A binder at this site on a bacterial monooxygenase had to cover small and aliphatic helical side chains while accommodating the arginines, lysine and carboxylates scattered around them. Burying nonpolar surface is generally favorable, but taking water away from a nearby charge is costly unless a polar partner replaces it. The binder here was an antibody Fv.

Target sequence: MTEGPTLLIFDFPARPPGGPEQVAALRALAKDIAAEPGLLWKIWTESAEEKRAGGVYLFRSRAAAEAYHARHAARLAKAGITEIEATYRDVNETLSRVTRAPLG

Starting Fv: VH: QVQLVQSGAEVKKPGASVKVSCKAFGYTFTDYFIHWVRQAPGQGLEWVGWIRPEDGLTRYAQKFQGRVTMTRDTSISTAYMELSRLRSDDTAVYYCARGPLYIDLFAFDYWGQGTMVTVSS VL: DIQMTQSPSSVSASVGDRVTIACQASQSIENYLNWYQQRPGKAPQLLIYKASNLQSGVPSRFSGSGSGTDFTLTINSLQPEDFATYYCQQDWDLPFTFGGGTKLEIK

In silico complex, binder last:
Amino acid sequence: MTEGPTLLIFDFPARPPGGPEQVAALRALAKDIAAEPGLLWKIWTESAEEKRAGGVYLFRSRAAAEAYHARHAARLAKAGITEIEATYRDVNETLSRVTRAPLG
Amino acid sequence: QVQLVQSGAEVKKPGASVKVSCKAFGYTFTDYFIHWVRQAPGQGLEWVGWIRPEDGLTRYAQKFQGRVTMTRDTSISTAYMELSRLRSDDTAVYYCARGPLYIDLFAFDYWGQGTMVTVSS
Amino acid sequence: DIQMTQSPSSVSASVGDRVTIACQASQSIENYLNWYQQRPGKAPQLLIYKASNLQSGVPSRFSGSGSGTDFTLTINSLQPEDFATYYCQQDWDLPFTFGGGTKLEIK
Repeated sequence: MTEGPTLLIFDFPARPPGGPEQVAALRALAKDIAAEPGLLWKIWTESAEEKRAGGVYLFRSRAAAEAYHARHAARLAKAGITEIEATYRDVNETLSRVTRAPLG
Repeated sequence: QVQLVQSGAEVKKPGASVKVSCKAFGYTFTDYFIHWVRQAPGQGLEWVGWIRPEDGLTRYAQKFQGRVTMTRDTSISTAYMELSRLRSDDTAVYYCARGPLYIDLFAFDYWGQGTMVTVSS
Repeated sequence: DIQMTQSPSSVSASVGDRVTIACQASQSIENYLNWYQQRPGKAPQLLIYKASNLQSGVPSRFSGSGSGTDFTLTINSLQPEDFATYYCQQDWDLPFTFGGGTKLEIK
């Protein structure tokens, strides 16, 4: 049974966005991700110094997180990004709510 | 103003090679992919591949693998596509186009004017 | 390879008309669909990305819709400059592929 909320952490090599058109396309991508089945939220992460990008995602279920993982990894591979670090964590809901985590 | 300016038309015999250039203006060359797309006379568009200018990494459509080589010179903001062992069905207008680098979007927002390559005996 | 099928291959219309152009993918591509306009003798120009997002500088009479396998480009109130060939393109998977085009002609 994989019904509990699942945290997915992505981290991969990426350069900072270039121009205004890339920023606009990132907003469009963000809208697309916001509609991802089972996604509660995403925090977009980046490090210009280390040339890395990624995200921390909360999904309603492990199955939803795994479907997204496969799809997003395939998207990144089209751009030549294949060195993706992906980590799954179950959420301790009781303790997380004490610290006001937005679990839905 | 973003602009991609390509080299002039080429006439080649079967078996020869052609190298088309694409010079970028008005943006940071290494911030975008350069894609190559061709269009045979009276036909639609066909993607050939992309090059990532910062490090020269490439991806080609399988049908061109082994015949196409994409390169660049970042000091003059110029990309190149070389197609070898030309056949009559390689006759087409060859376009360069730029596309976003760090996102899941492969739409081509600025295009060069095109380079006609004619292959005839 | 993902096949992109456009219909109709050509359409005749008058200035002021509303025109729709269809594009169908051979498998689901979610919203990974872009639209281009190509005027005779010119390079293509991006109109719509991610099925429905209007590229900067493109008139609001252009709109895109659809997801999965079926997509539509709509042009409201045609203008003289809109008579061109229109292409859809998927960016779901390599190789990126284009539809065969729809030529929009003046009636």

All structures and binding outcomes were computational predictions, and none was measured. Binder residues carry the prefix H: or L: for the heavy or light chain, target residues have no prefix, and numbering is sequential along each chain.

In the starting model, CDR-H3 lay across A25, L26, L29 and the stretch from R75 to A79. H:D31 and H:E54 formed salt bridges with R15, while H:W50, H:F106 and CDR-L3 gathered around K78. Each mutant was built on the best design so far, the incumbent, and compared with it.

Introduced into the starting binder, H:R59N + H:Y102Q + L:W92Y was a predicted improvement for binding. In CDR-H3, H:Y102 had lain along the target loop from A14 to P17, whereas the glutamine rested on A25. H:N59 remained peripheral, and L:Y92 kept the backbone hydrogen bond to K78. The pose shifted, bringing H:I103 against R75 and separating H:D31 from R15 and Q22. No single mutation could be credited, and all three were carried forward.

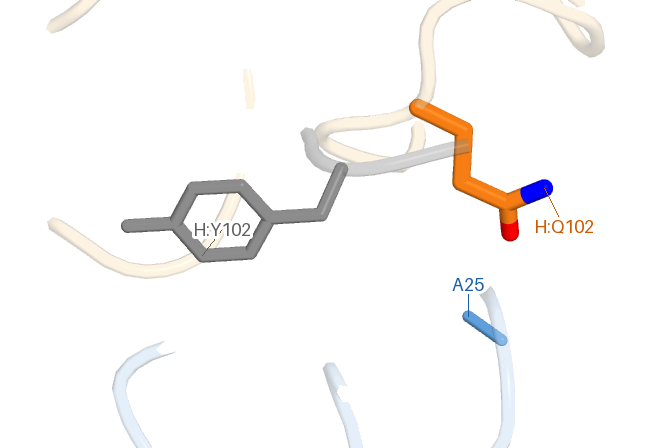
H:Y102Q near A25, with the old binder laid onto the new pose, the old side chain in gray, the new in orange and the target in blue. Here and below, any dashes link polar atoms that lie close in one sampled model; the discussion ignores those that don't recur across predictions.

As for H:Q102H + H:D104A, the model had the Fv binding about as well as before. Histidine took over the contact with A25, and alanine still met L29. The aspartate had no salt bridge in the incumbent's pose, which may explain why its charge seemed dispensable. The incumbent stayed.

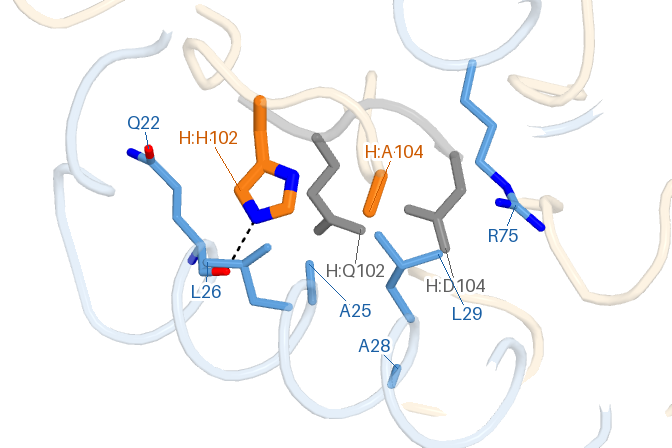
H:Q102H + H:D104A with A25, L29, R75 and neighboring target residues.

The modelled interaction between the target and the H:E54D mutant was essentially unaffected. The shorter CDR-H2 side chain still lay against R15 and formed the salt bridge, and H:D31 regained a backbone hydrogen bond to Q22. Either acid apparently could reach the flexible arginine, and the incumbent kept its glutamate.

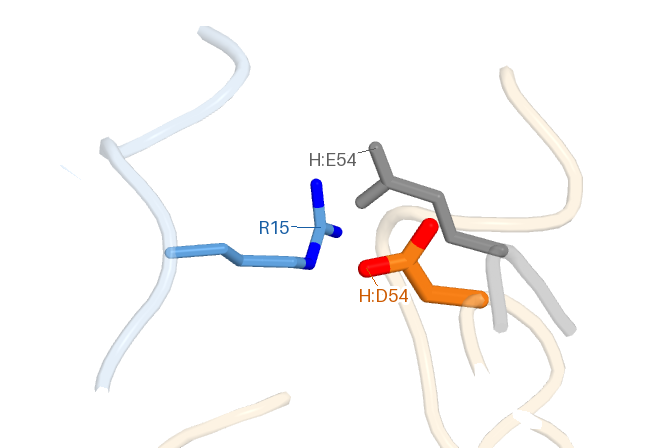
H:E54D beside R15.

The L:D91G mutant's predicted affinity, compared with that of the incumbent, was far lower. This CDR-L3 aspartate had made a backbone hydrogen bond to K78, and with glycine the Fv could not be placed reliably on the target. Removing the side chain may have loosened the loop, although no dependable structure showed this. The mutation was dropped.

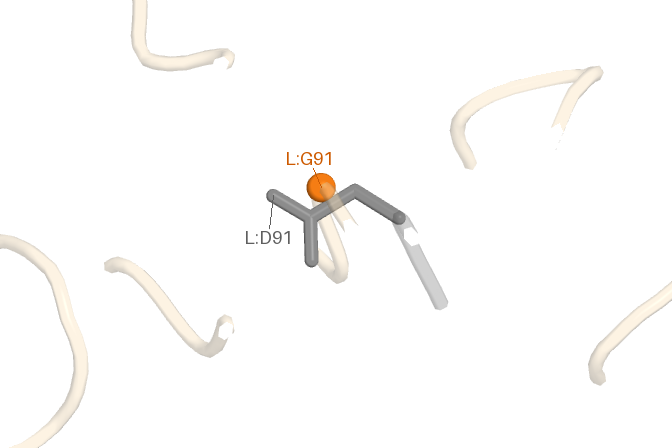
L:D91G, with no target residue close enough to be drawn.

For H:E54G + H:I103T + H:D104L + H:F106M, computed binding was lower. Glycine gave up the R15 salt bridge, threonine lost the isoleucine's packing against L29, R75 and L76, and methionine only grazed K78 where phenylalanine had covered K78 and A79. In the shifted pose, H:L104 reached R75 as well as L29, and L:K50 paired with D32. The lost nonpolar packing plausibly outweighed those gains, and the incumbent stood.

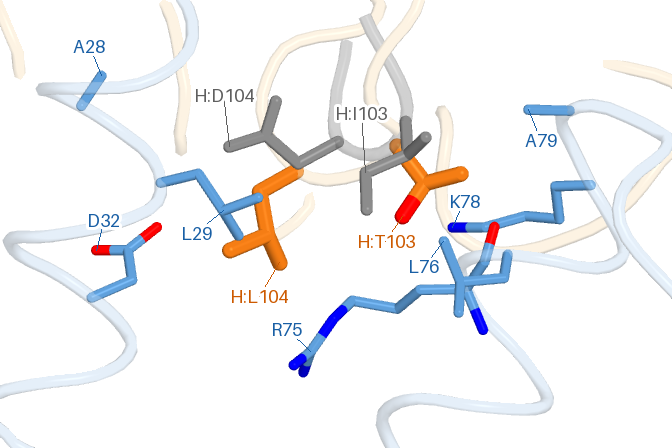
H:I103T + H:D104L among L29, R75, L76 and nearby target residues.

Per the model, L:D91I + L:D93Y probably impaired recognition of the target. L:I91 retained the backbone hydrogen bond to K78, and L:Y93 made only glancing contact with that lysine, as the aspartate had. The contacts did not explain the decline, though removing two negative charges near a basic patch could have contributed. Neither mutation was kept.

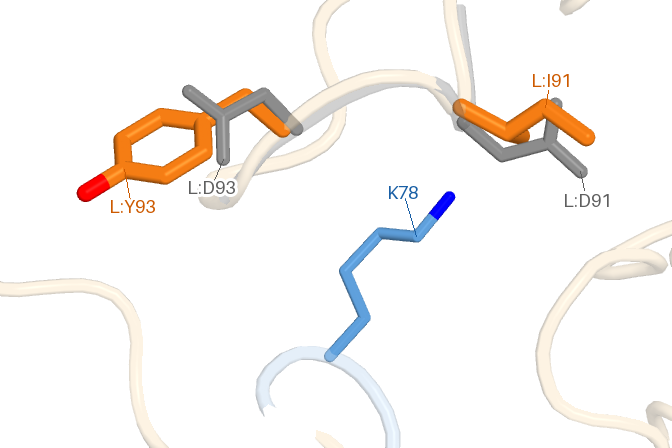
L:D91I + L:D93Y beside K78.

Introduced into the incumbent, H:E54Y + H:N59R + H:Q102Y + L:Y92F was a neutral change for predicted binding. H:Y54 lay on R15 without a salt bridge, H:R59 stayed marginal, H:Y102 left A25 to brush R15 and L26, and L:F92 preserved the backbone bond to K78. As the pose moved, H:D104 gained a salt bridge with K78, but H:I103 came away from R75 and L76. Gains and losses seemingly cancelled, so the incumbent remained.

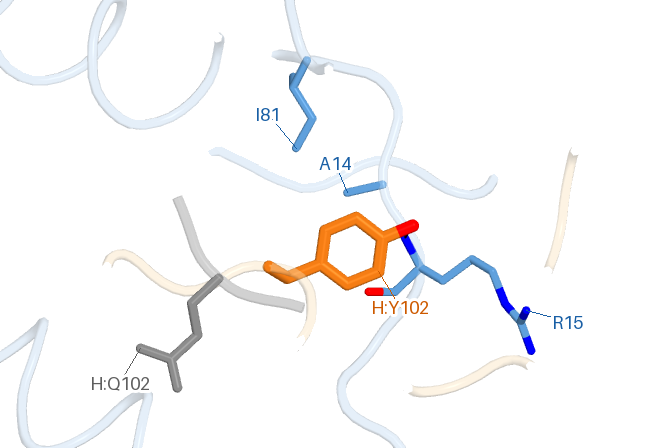
H:Q102Y with A14, R15 and I81, the old binder laid onto the new pose.

As for H:Q102K + H:D104W + L:L94W, the Fv ended up binding far worse in the prediction. The original residues had rested on A25, L29 and K78, respectively, and the mutant had no trustworthy pose. Two tryptophans may have crowded the interface, or the lysine may have suited its nonpolar surroundings poorly. The set was discarded.

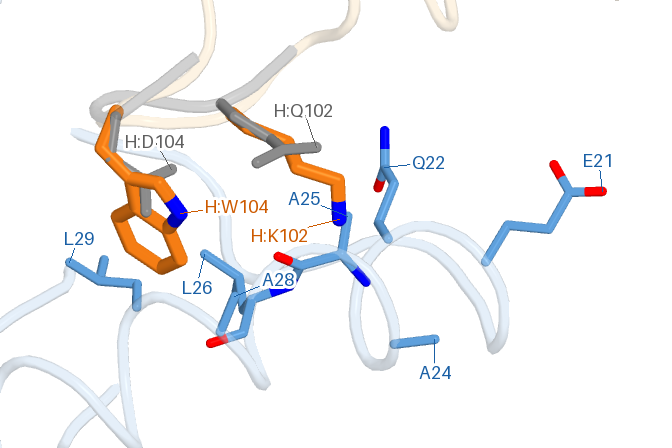
H:D104W + H:Q102K near A25, A28 and L29, the mutant laid onto the earlier design's pose.

The predicted interaction between the target and the H:F106Q mutant suffered. The CDR-H3 phenylalanine had covered K78 and A79, whereas glutamine scarcely reached K78, and H:I103 also lost contact with R75. This isolated change suggested that the lysine's aliphatic stem and the alanine's methyl group favored a broad nonpolar face over an amide. H:F106 was retained.

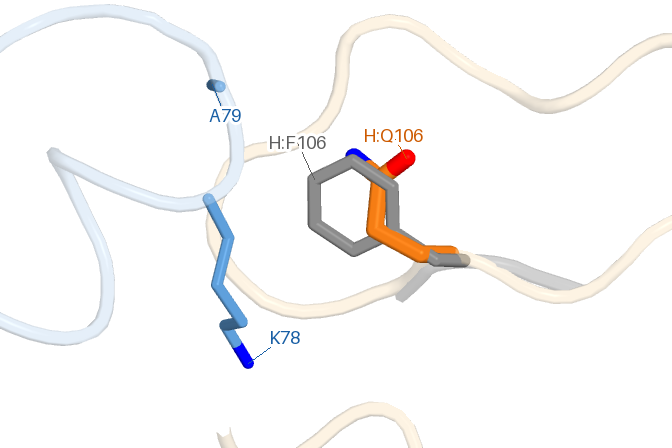
H:F106Q beside K78 and A79.

The H:R52W + H:L57F + H:D104F + L:D91W mutant's computed affinity was far lower than the incumbent's. H:R52 and H:L57 had only skirted A79, while H:D104 had touched L29 and L:D91 had bonded to K78. With four new aromatic rings, no credible complex emerged. Excess bulk and the loss of L:D91 were both plausible causes, and the incumbent was unchanged.

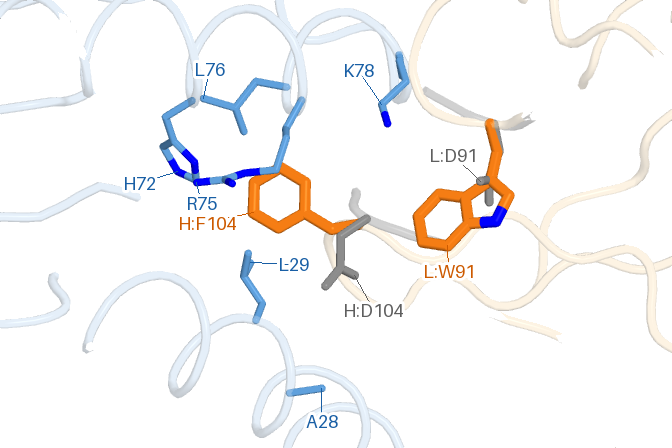
H:D104F + L:D91W near L29, R75 and K78, the mutant laid onto the earlier design's pose.

For L:E30D + L:F96Y, predicted binding was far lower. L:E30 in CDR-L1 had formed a salt bridge with R71, and L:F96 in CDR-L3 had pressed against K78. Both substitutions were conservative, yet the mutant's placement was uncertain. A shorter acid might have fallen short of R71, or the added hydroxyl might have lacked room, but the pair was never separated. Both were rejected.

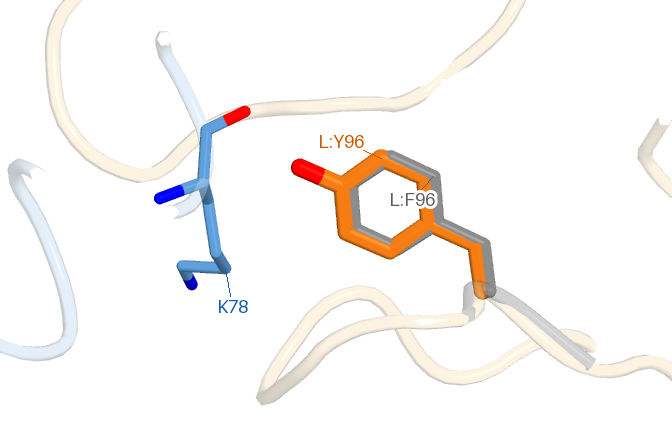
L:F96Y near K78, the mutant laid onto the earlier design's pose.

Per the model, H:R52F probably left recognition of the target intact. The CDR-H2 arginine had made little contact with A79, and the phenylalanine settled against R15 instead. H:E54 lost its salt bridge with R15 and met P16. An aromatic contact appeared to substitute for an ionic one without net benefit, so H:R52 stayed.

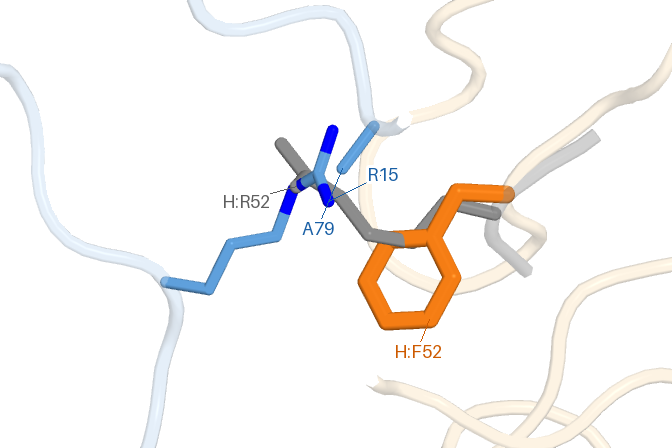
H:R52F with R15 and A79.

Introduced into this binder, H:W50M + H:Q102S + L:E30D + L:L94E was a large setback for predicted binding. H:W50 had hydrogen-bonded to the K78 backbone and covered A79 and G80, while the other three had contacted A25, R71 and K78, respectively. No reliable pose remained. Methionine lacks the indole's donor and flat face, but L:E30D had also appeared in an earlier steep decline, so the cause was unresolved. The incumbent held.

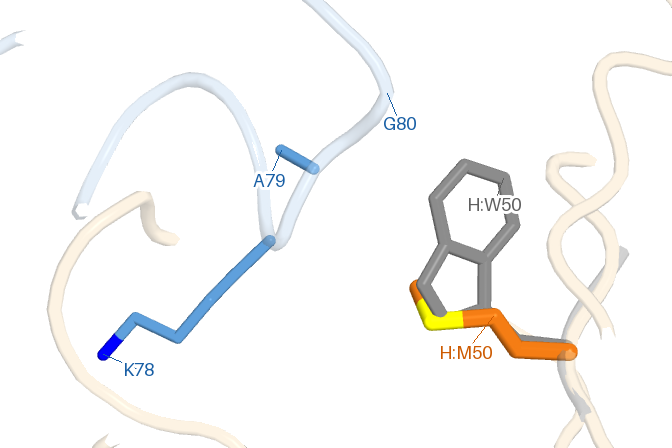
H:W50M near K78, A79 and G80, the mutant laid onto the earlier design's pose.

As for H:I103L + H:D104L + L:D91N + L:D93L, the Fv was expected to bind worse. H:L103 touched K78 instead of L29, R75 and L76, while H:L104 added R75 to the L29 contact. L:N91 kept the backbone bond to K78, and L:L93 stayed peripheral. Altered branching in CDR-H3 or lost negative charge in CDR-L3 could have been responsible. Nothing was carried forward.

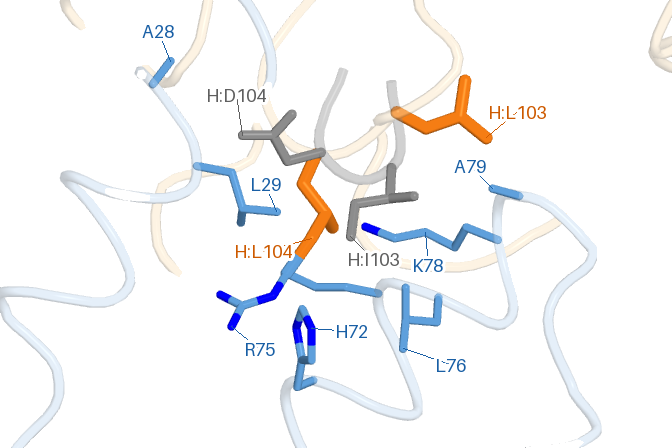
H:I103L + H:D104L among L29, R75, L76 and K78.

The computed interaction between the target and the H:E54Y + L:Y32T mutant benefited. H:Y54 lay against R15, and H:D31 took over the salt bridge to that arginine. In CDR-L1, L:Y32 had only brushed R71, R75 and K78, and threonine made no lasting contact. H:R52 gained a hydrogen bond to the A79 backbone, while L:F96 left K78. Offering R15 both a ring and an acid may have helped, but neither mutation was isolated. This mutant became the incumbent.

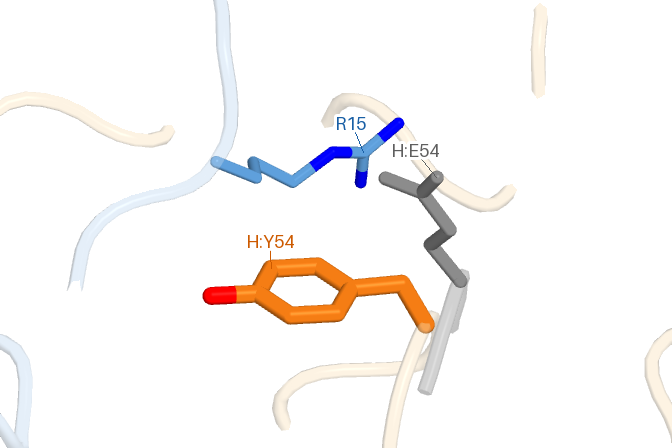
H:E54Y beside R15.

The H:Y54E + H:P100I + H:Q102Y + L:T32Y mutant's predicted affinity, compared with that of the new incumbent, was higher. H:E54 restored its salt bridge with R15, H:Y102 met A14 and R15, and L:Y32 rested on R75. H:I100 reached A25, whereas proline had had no stable partner. The pose shifted, bringing H:Y32 and H:L101 onto Q22 and taking H:I103 off L29. Replacing proline may have let CDR-H3 settle differently, though the three reversions could also have contributed. All four mutations were adopted.

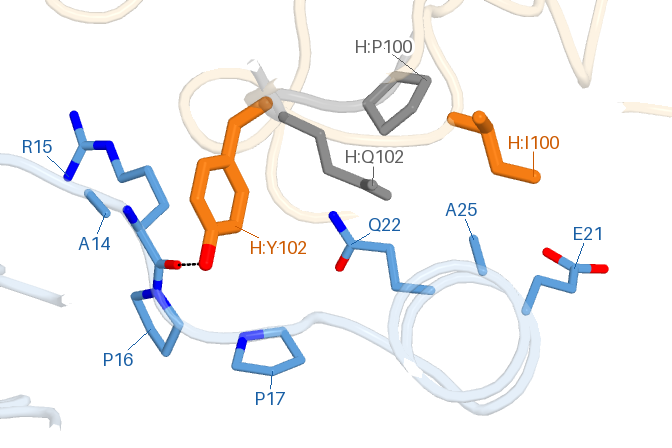
H:Q102Y + H:P100I near A14, R15, Q22 and A25, the old binder laid onto the new pose.

For H:D104Q, modelled binding was higher. In this incumbent, the aspartate had contacted L29 and R75, forming a salt bridge with the latter. Glutamine gave up the ion pair but kept the packing and a backbone hydrogen bond to R75, reached L76 and hydrogen-bonded to H72. Nearby, H:I103 gained A79 and I81, and H:L105 gained L29. The longer, neutral amide apparently suited this partly nonpolar spot, and it entered the incumbent.

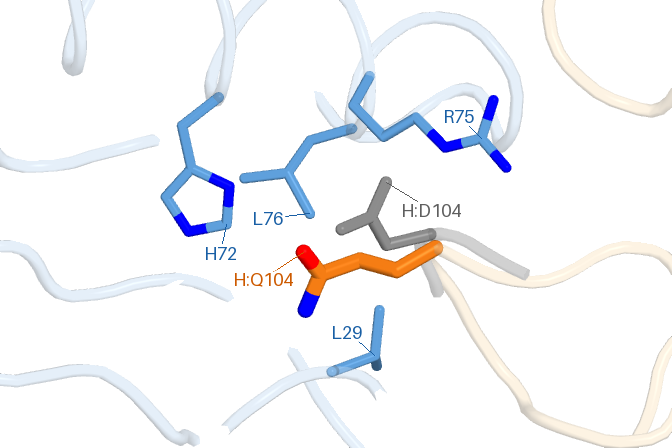
H:D104Q among L29, H72, R75 and L76.

Per the model, H:Y32T + H:F33I probably impaired recognition severely. In CDR-H1, threonine kept little of the tyrosine's contact with Q22, although isoleucine still met A79 as phenylalanine had. H:I100 also lost its backbone hydrogen bond to Q22. The rings may have supported neighboring CDR-H3, since the contact changes alone hardly explained so large a drop. The incumbent was retained.

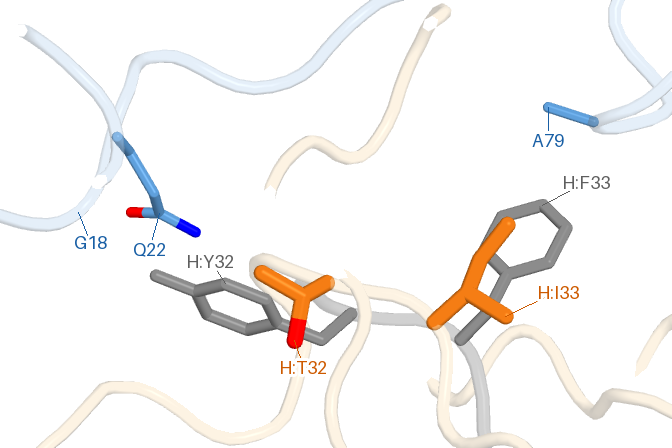
H:Y32T + H:F33I with G18, Q22 and A79.

The best design overall was the H:D104Q mutant, which differed from the start by H:R59N + H:P100I + H:D104Q + L:W92Y. It was predicted to bind far better than the start, with a confidently modelled interface.

Final Fv: VH: QVQLVQSGAEVKKPGASVKVSCKAFGYTFTDYFIHWVRQAPGQGLEWVGWIRPEDGLTNYAQKFQGRVTMTRDTSISTAYMELSRLRSDDTAVYYCARGILYIQLFAFDYWGQGTMVTVSS VL: DIQMTQSPSSVSASVGDRVTIACQASQSIENYLNWYQQRPGKAPQLLIYKASNLQSGVPSRFSGSGSGTDFTLTINSLQPEDFATYYCQQDYDLPFTFGGGTKLEIK

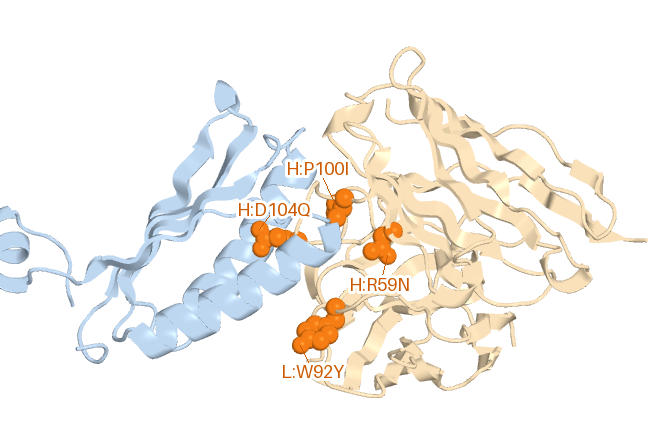
The whole final complex, with the target in pale blue, the binder in pale orange and side chains that differ from the start as orange spheres.

The predictions favored a largely nonpolar CDR-H3 against the target's helices. In the best design, H:L101 and H:L105 covered A25, L26 and L29, H:I103 met F12, L76, A79 and I81, and H:F106 lay over R75, K78 and A79. Single mutations supported phenylalanine over glutamine at H:106, and glutamine, able to reach H72, over aspartate at H:104. Isoleucine at H:100 and H:103 was supported only by combined changes.

Around that core, the models favored aromatics at H:32, H:33 and H:50, and complementary charges: H:D31 and H:E54 for R15, L:D91 for R75, L:D93 for K78, and L:K50 for D32. Positions H:52, H:54 and H:102 tolerated some variety. The clearest changes to avoid were glycine at L:91 and glutamine at H:106. With less certainty about individual residues, the predictions also disfavored stripping the CDR-L3 acids, replacing both H:Y32 and H:F33 with smaller side chains, pairing L:E30D with L:F96Y, and adding several large aromatics across H:104 and CDR-L3.